# Side-chain variants of a minibinder against a Chryseobacterium carboxypeptidase regulatory-like domain

A surface built from β-strands and loops poses a mixed chemical problem: a partner has to cover nonpolar side chains, accommodate nearby charges and replace the water that it strips from backbone groups. The site examined here was such a surface, on a carboxypeptidase regulatory-like domain-containing protein from Chryseobacterium, and the partner was a helical minibinder of 89 residues.

Target sequence: MSKTIFFSAVILMATSCTGRIKIPDISGTVYEAKTLKPIENADIYIDEDSKAKTDAQGRFLIKKKMYSEKISVGGEAPPVIYKMTISKKEYKDTIIHYKNLFGGGNKNLTVKYDTIILKKK

Starting binder sequence: NNHPPENQISEEEKKELIRKMREFLRDNPLSERERREGEKLIRLIKKTSSHKEIFRGFQRLHKTLKSEKTRDQLANILADAVNASEEEQ

Here is the predicted structure of the unmutated complex.
């Protein structure tokens, strides 16, 4: 069955006229600059629906968010663009900009930041 | 799928890291072991663009350094490289 699976997937995509990725699944780990150790309870913020806090190992996960717009004939998927702020009390904010011009066409797009570093004020 | 910007260090960043690491090794009184670990890190930076691998290399060297002053200098090299991607625009 791989051919049967592909056929079913095509049918599901055709019946779902929406669902371009606005924000992908985002994960990562946050460390402190001076010690190179993980930072717990750092705030990760993109928008009201796309935010998280780091755990004891400095890890975070932001779940993907989809556009609800229909795909228009002849139109390309919108790019994936976001501005992610990592913050914690007594640390300088770190801002990460992401832009992937072709990312909106990939329902399975994920982004992982292996190492994010915060520096004390 | 490869996602170069978020998990890889650019060629410009690699060159700057290597330059700063060479200055670090040149300017600090390091033991033979510390110097050897520093040279290993420079070789790692030359052969990989992986942010994770390079960060682990920095952690290993940092753990080896005996002086708080040299540990702070090393940590600042890494922090400055990471913060160079921060926009002040």
């Amino acid at each position: 069955m791989s051919k049967t699976i592909f056929f079913s997937a095509v049918i599901l995509m055709a019946t779902s006229c929406t669902g371009r990725i606005k924000i992908p699944d985002i994960s990562g780990t946050v460390y402190e600059a001076k010690t190179l150790k993980p930072i717990e309870n750092a705030d990760i913020y993109i928008d009201e629906d796309s935010k998280a806090k780091t755990d004891a190992q400095g890890r975070f996960l932001i779940k993907k968010k989809m556009y609800s717009e229909k795909i228009s004939v002849g139109g390309e998927a919108p790019p994936v663009i976001y501005k992610m702020t990592i913050s914690k009390k007594e640390y300088k904010d770190t801002i990460i900009h992401y832009k992937n011009l072709f990312g909106g066409g990939n329902k399975n797009l994920t982004v992982k930041y292996d190492t994010i570093i915060l520096k004390k004020k | 799928n490869n996602h170069p910007p978020e998990n890889q260090i650019s060629e410009e960043e690699k060159k700057e890291l290597i330059r700063k690491m060479r200055e670090f090794l040149r300017d600090n009184p390091l033991s033979e072991r510390e110097r050897r670990e520093g040279e290993k890190l420079i070789r790692l930076i030359k052969k990989t663009s992986s942010h994770k691998e390079i960060f682990r290399g920095f952690q290993r060297l940092h753990k080896t350094l005996k002086s708080e002053k040299t540990r702070d200098q090393l940590a600042n090299i890494l922090a400055d490289a990471v913060n160079a991607s921060e926009e002040e625009q």

All structures and binding effects described here were predicted by computation, not measured in a laboratory. Each design was made by mutating the baseline, meaning the best binder up to that point, which was initially the starting sequence.

## 1. Glu6Asp+His62Tyr

Glu6, in the binder's N-terminal loop, lay against target Val111 and Tyr113. His62, in helix 3, touched target Leu36 and hydrogen-bonded to the backbone of target Lys34. The mutations greatly weakened predicted binding relative to the baseline and were dropped. No reliable complex emerged. Tyrosine may have been too long to reproduce the histidine's bond, but the two effects could not be separated.

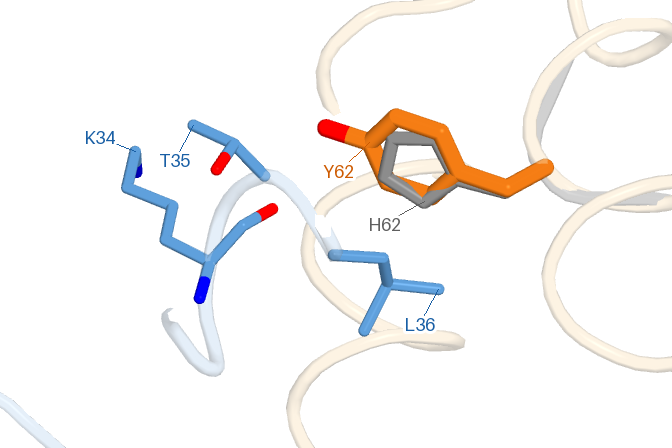
His62Tyr laid onto the earlier pose, with the old side chain gray, the new one orange and target Lys34, Thr35 and Leu36 blue. These views use one predicted model apiece and draw its polar contacts as dashes; some don't hold up in repeat predictions, and the text doesn't count them.

## 2. Asn7Tyr+Lys52Asn

Loop residue Asn7 hydrogen-bonded to the backbone of target Lys112 and Asp114, and both it and Lys52, in helix 3, touched that aspartate. If these mutations were made, binding was expected to be much poorer, so neither was kept. The binder could not be placed with confidence. Replacing a compact amide with an aromatic ring plausibly disrupted the backbone pairing.

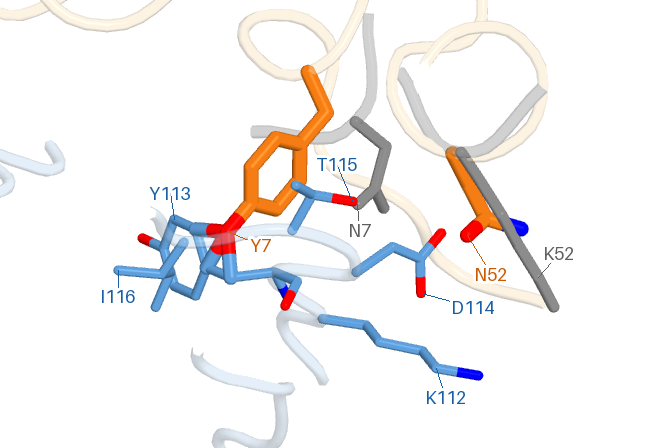
Asn7Tyr+Lys52Asn beside target Lys112 through Ile116.

## 3. Ala75Met

Ala75, in helix 4, rested against target Lys34. The predicted result of Ala75Met was far poorer binding, and the baseline stood. Although no dependable pose was obtained, this single mutation suggested that the helix approached the target loop too closely to admit a long side chain.

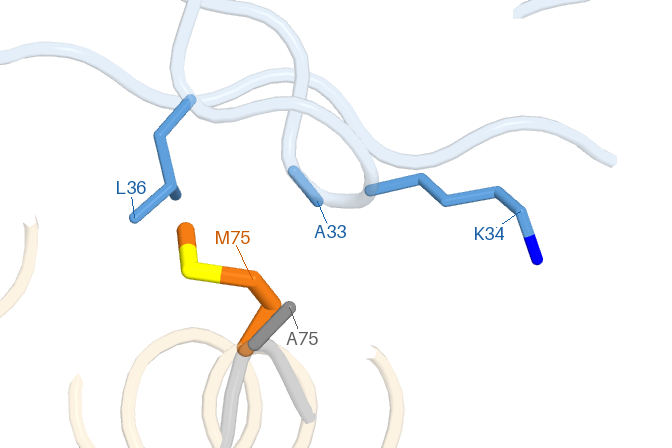
Ala75Met laid onto the earlier pose, near target Ala33, Lys34 and Leu36.

## 4. Ile9Phe+Glu86Ala

Loop residue Ile9 had no persistent target contact, while Glu86, in helix 4, lay against target Thr94. With both mutations in place, predicted binding rose, and this design became the baseline.

Phe9 found no steady partner, and Ala86 only grazed target Ile96. Elsewhere, binder Glu68 formed a salt bridge with target Lys34, and binder Ala79 and Val82 met target Ile117 and Thr115, respectively. Binder Glu6 left target Tyr113, and binder Lys52 left target Asp114. Removing the carboxylate may have let helix 4 settle against the strands, although a contribution from Phe9 could not be excluded.

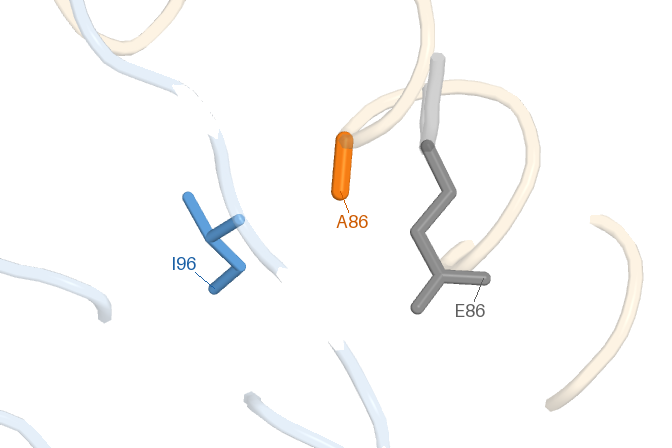
Glu86Ala near target Ile96, with the old binder laid onto the new pose.

## 5. Pro4Gly

Pro4, in the N-terminal loop, made no lasting contact with the target. The computed binding call for Pro4Gly was essentially no change, and proline was retained. Gly4 brushed target Tyr98, Thr110 and Val111. Binder Pro5 gained contact with target Val111 and Tyr113, while binder Ala79 lost target Lys119. The added loop contacts perhaps only offset that loss and the cost of ordering a more flexible chain.

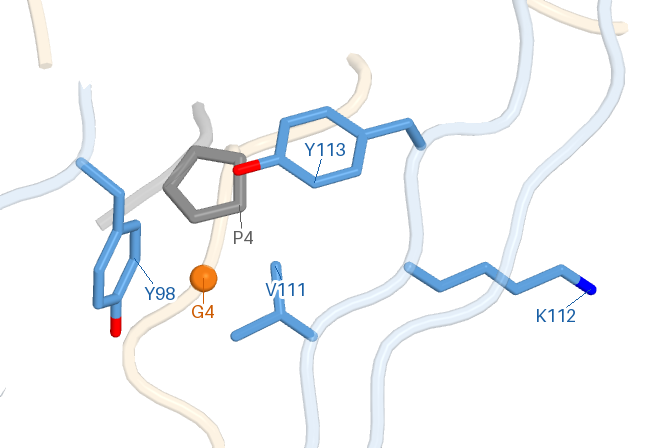
Pro4Gly near target Tyr98, Val111, Lys112 and Tyr113.

## 6. Glu87Gln

Glu87, near the end of helix 4, scarcely reached target Ile95. With Glu87Gln, the modelled complex seemed more tightly bound, and the mutation was carried forward.

Gln87 hydrogen-bonded to the backbone of target Ile95 and His97 and lay against target Ile96, while binder Phe55 regained contact with target Ile117. Glutamine resembles glutamate in shape, but its neutral amide can both donate and accept hydrogen bonds. That probably suited an exposed strand backbone and avoided the cost of stripping water from a charge.

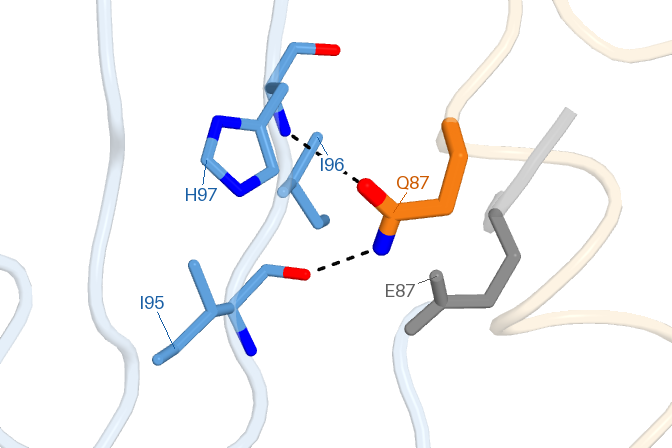
Glu87Gln beside target Ile95, Ile96 and His97.

## 7. Asn7His

Asn7 linked the binder's loop to the backbone of target Lys112 and Asp114. Asn7His sharply weakened predicted binding relative to the baseline and was discarded.

His7 kept the bond to target Lys112 and touched target Tyr113, but lost the bond to target Asp114. Binder Glu6 came near that similarly charged aspartate, and binder Ala75 lost target Leu36. An imidazole apparently could not span the backbone groups as the amide had.

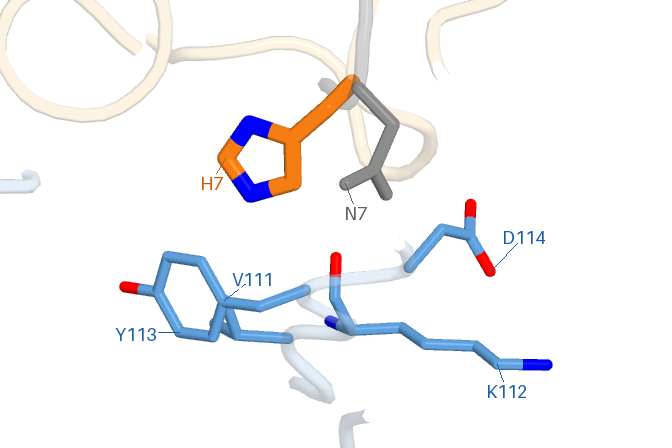
Asn7His beside target Val111 through Asp114.

## 8. Phe55Trp

Phe55, in helix 3, sat among target Tyr31, Leu36, Thr115 and Ile117. If tryptophan replaced it, binding was expected to be far poorer, and phenylalanine stayed. No trustworthy bound arrangement was found. The largely nonpolar patch probably fitted a phenyl ring too closely to accept the larger indole.

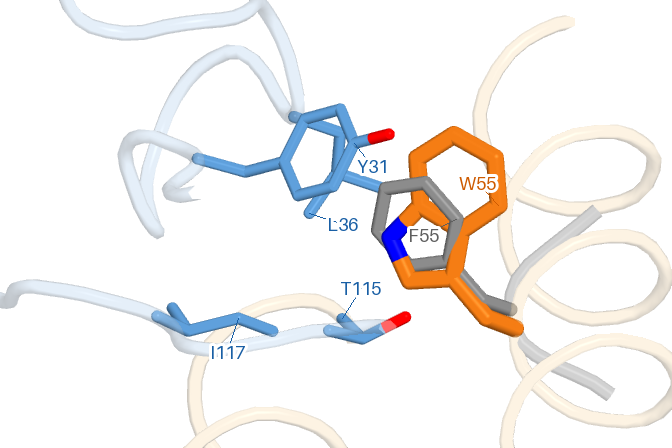
Phe55Trp among target Tyr31, Leu36, Thr115 and Ile117.

## 9. Gln59Met+Asn83Ser

Gln59, in helix 3, touched target Leu36 and hydrogen-bonded to its backbone. Asn83, in helix 4, touched target Thr94 and bonded to the backbone of target Ile117. The net prediction for this pair was much poorer binding, leaving the baseline in place.

Met59 kept the packing without the bond, and Ser83 had no stable contact. Binder Phe55 lost target Ile117, and binder Ala75 and Leu78 lost target Leu36. The amides may have held the nonpolar contacts in register, though their separate shares were unresolved.

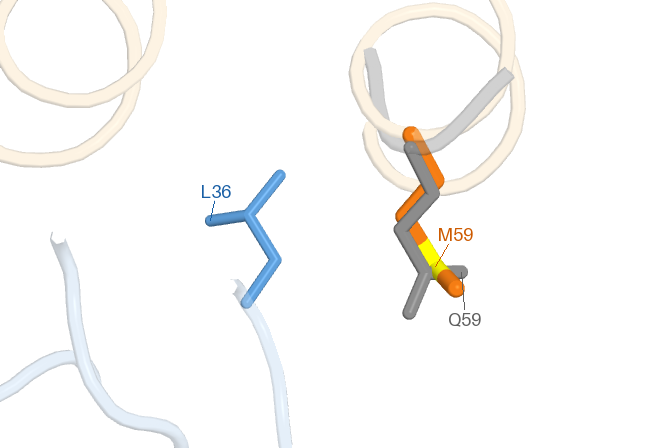
Gln59Met beside target Leu36.

## 10. Phe55Trp+Ala79Ser

Phe55 occupied the patch around target Leu36 and Ile117, and Ala79, in helix 4, lay against target Ile117 and Lys119. With these mutations in place, predicted binding fell steeply, and neither was adopted. The pose was uncertain. Phe55Trp alone had caused a large loss, so this design showed only that serine did not rescue it.

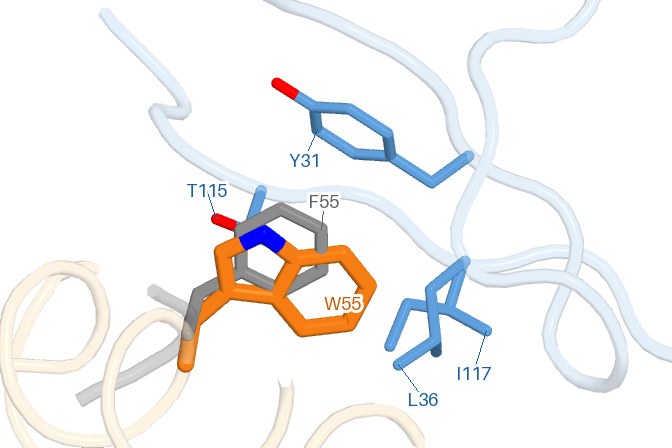
Phe55Trp with target Tyr31, Leu36, Thr115 and Ile117.

## 11. Glu6His+Phe55Ala

In the baseline, Glu6 hydrogen-bonded to the backbone of target Lys112, and Phe55 covered its nonpolar patch. The computed binding call for the pair was a large loss, and it was set aside.

His6 lay against target Val111 and Tyr113, whereas Ala55 merely grazed target Thr115. Binder Ala75 moved from target Leu36 to Lys34, and binder Val82 met target Ile117. Loss of the ring's packing was the likeliest cause, although His6 may have contributed.

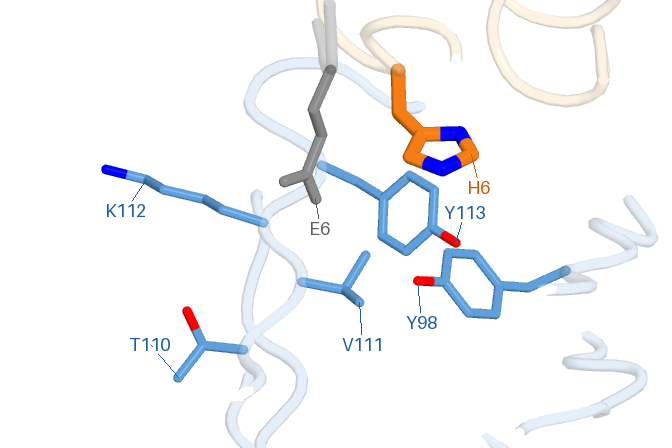
Glu6His near target Tyr98 and Thr110 through Tyr113.

## 12. Gln59Glu+Ala79Ile

Gln59 bonded to the backbone of target Leu36, and Ala79 fitted against target Ile117 and Lys119. With both mutated, the modelled complex seemed far more loosely bound, and the baseline was kept. No reliable geometry was available. Either mutation could have been responsible, since charged glutamate cannot donate a hydrogen bond and branched isoleucine needs much more room than alanine.

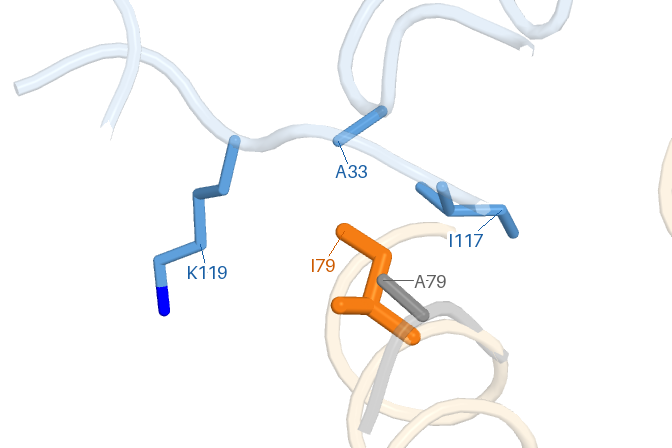
Ala79Ile near target Ala33, Ile117 and Lys119.

## 13. Phe58Val+Asn76Gln

Phe58, in helix 3, and Asn76, in helix 4, lightly touched target Leu36 and Lys119, respectively. The mutations weakened predicted binding relative to the baseline and were not retained. Val58 still grazed target Leu36 and Gln76 packed against target Lys119, but binder Phe55 lost target Ile117. A small displacement of the helices may have outweighed the new peripheral contact.

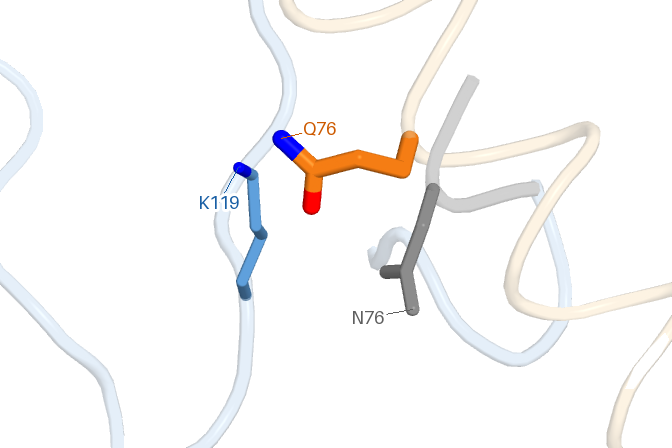
Asn76Gln beside target Lys119.

## 14. Glu6Pro+Val82Ile

Glu6 bonded to the backbone of target Lys112, and Val82, in helix 4, rested on target Thr115. If both mutations were made, binding was expected to be comparable, so the baseline remained. Pro6 only skimmed target Lys112 and Tyr113, while Ile82 preserved the threonine contact. The bond from position 6 thus appeared dispensable, and position 82 seemed to have room for another carbon.

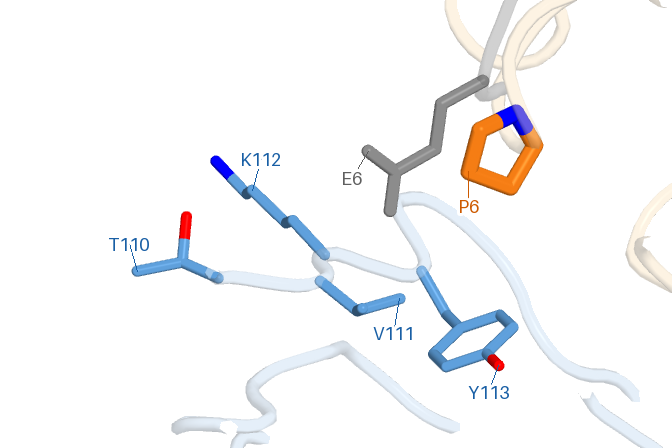
Glu6Pro near target Thr110 through Tyr113.

## 15. Asn76Glu+Asp80Tyr

Both positions faced target Lys119 from helix 4, Asn76 touching it lightly and Asp80 forming a salt bridge. The overall prediction for the pair was far poorer binding, and it was dropped.

Glu76 took over the salt bridge, while Tyr80 found no steady partner. Binder Val82 gained target Ile117, but binder Phe55 and Leu78 lost it, and binder Ala79 lost target Lys119. Moving the acid by one helical turn apparently preserved the charge pair without preserving the surrounding fit.

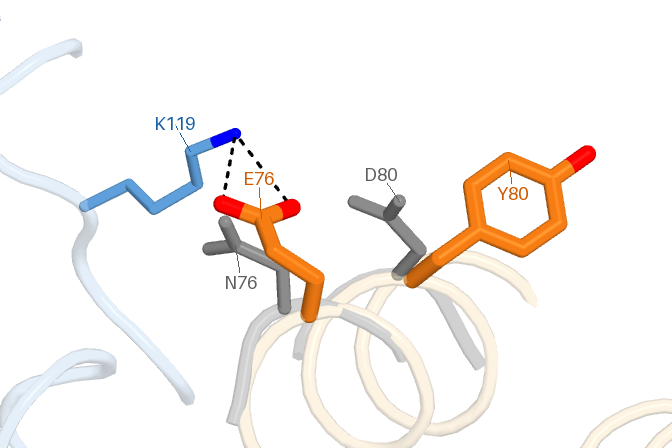
Asn76Glu+Asp80Tyr around target Lys119.

## 16. Arg56Met+Asn83Val

Arg56, in helix 3, had no persistent target contact, whereas Asn83 touched target Thr94 and bonded to the backbone of target Ile117. With these mutations in place, predicted binding fell, and the baseline held.

Neither new side chain engaged the target steadily, and the binder shifted. Its N-terminal loop reached target Tyr98 and Lys99, but binder Asp72 lost its salt bridge to target Lys34, and packing on target Leu36 and Ile117 thinned. As in design 9, removing the Asn83 amide may have released a positioning bond.

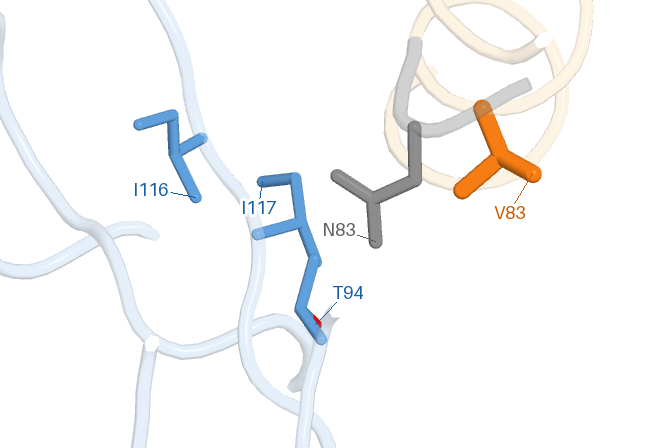
Asn83Val near target Thr94, Ile116 and Ile117.

## 17. Leu78Ala+Glu88Gln

In helix 4, Leu78 lay against target Leu36 and Ile117, while Glu88 had no stable target contact. The computed binding call for the pair was a gain, and it became the baseline.

Ala78 scarcely reached target Ile117, and Gln88 remained unengaged. Binder Gln89 gained a hydrogen bond to the backbone of target Lys112, and binder Gln87 packed against target His97 while losing its bond to target Ile95. Reduced bulk or reduced charge may have let the helix end reseat, but the contacts did not establish which mutation helped.

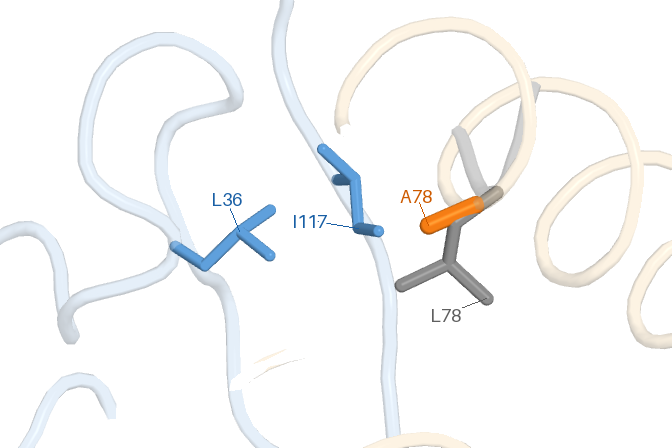
Leu78Ala near target Leu36 and Ile117.

## 18. Lys52Phe+Phe58Val

Lys52 touched target Asp114 and sat near the like charge of target Lys112, while Phe58 grazed target Leu36. With both mutations, the modelled complex seemed about as tightly bound, and neither was carried forward.

Phe52 brushed target Tyr31, Asp114 and Thr115. Binder His62 lost its bond to target Lys34, binder Asn83 regained target Thr94, and binder Gln87 traded packing on target His97 for a backbone bond to target Ile95. These changes may have cancelled. Tolerance of Phe58Val here pointed tentatively to Asn76Gln as the liability in design 13.

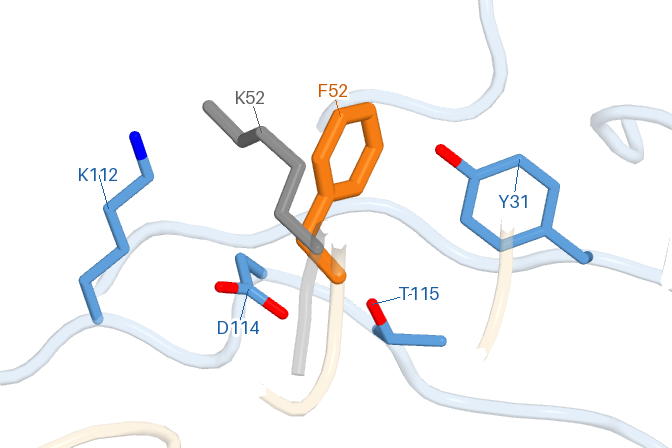
Lys52Phe near target Tyr31, Lys112, Asp114 and Thr115.

## 19. Asn7Arg+Asn83Met

Asn7 bonded to the backbone of target Lys112 and Asp114, and Asn83 to that of target Ile117. The mutations weakened predicted binding relative to the baseline and were discarded.

Arg7 lay against target Tyr113 and Met83 against target Ile117, both without the hydrogen bonds. The binder shifted, gaining some packing on target Lys34, Leu36 and Val111, while binder Glu6 lost its backbone bond and binder Ala79 its packing. Long, flexible side chains seemed a poor substitute for the short amides.

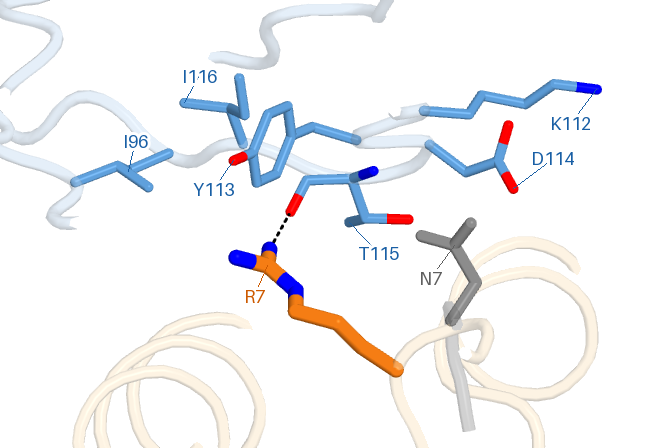
Asn7Arg near target Ile96 and Lys112 through Ile116.

## The preferred binder and the needs of the site

Design 17 was the best overall. It carried Ile9Phe+Leu78Ala+Glu86Ala+Glu87Gln+Glu88Gln and was predicted to bind far better than the starting sequence, with a confidently modelled interface.

Final binder sequence: NNHPPENQFSEEEKKELIRKMREFLRDNPLSERERREGEKLIRLIKKTSSHKEIFRGFQRLHKTLKSEKTRDQLANIAADAVNASAQQQ

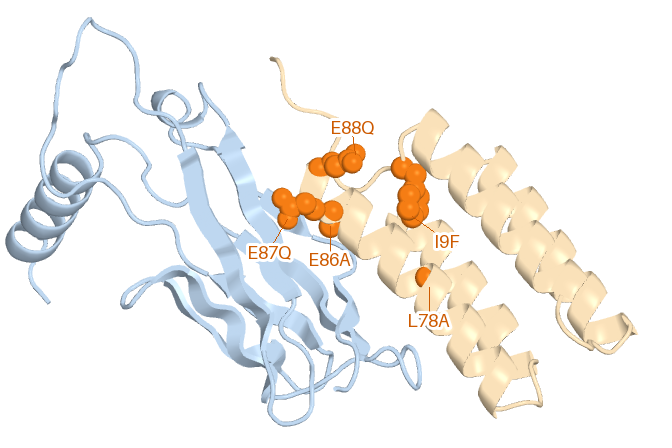
The final complex, with the target pale blue, the binder pale orange and the side chains that differ from the start as orange spheres.

The predictions favored a closely fitted nonpolar center surrounded by hydrogen bonds to the target backbone. At the center, binder Phe55 covered target Tyr31, Leu36, Thr115 and Ile117. Around it, neutral amides were preferred at binder Asn7, Gln59, Asn83 and Gln87, which respectively engaged the target backbone at Lys112 and Asp114, at Leu36, at Ile117 and at His97. Binder His62 bonded to the backbone of target Lys34, whose charge was met by binder Glu68 and Asp72, while binder Asp80 paired with target Lys119.

Along helix 4, the predictions favored small side chains, most clearly alanine at position 75 and, on evidence from paired mutations, at 78, 79 and 86. Binder positions 4, 6, 52, 58 and 82 each tolerated a substitution in at least one design. The changes to avoid were enlarging or removing the Phe55 ring, crowding the close face of helix 4, relocating the acid at position 80, and exchanging a backbone-binding amide for a side chain unable to reproduce its hydrogen bonds.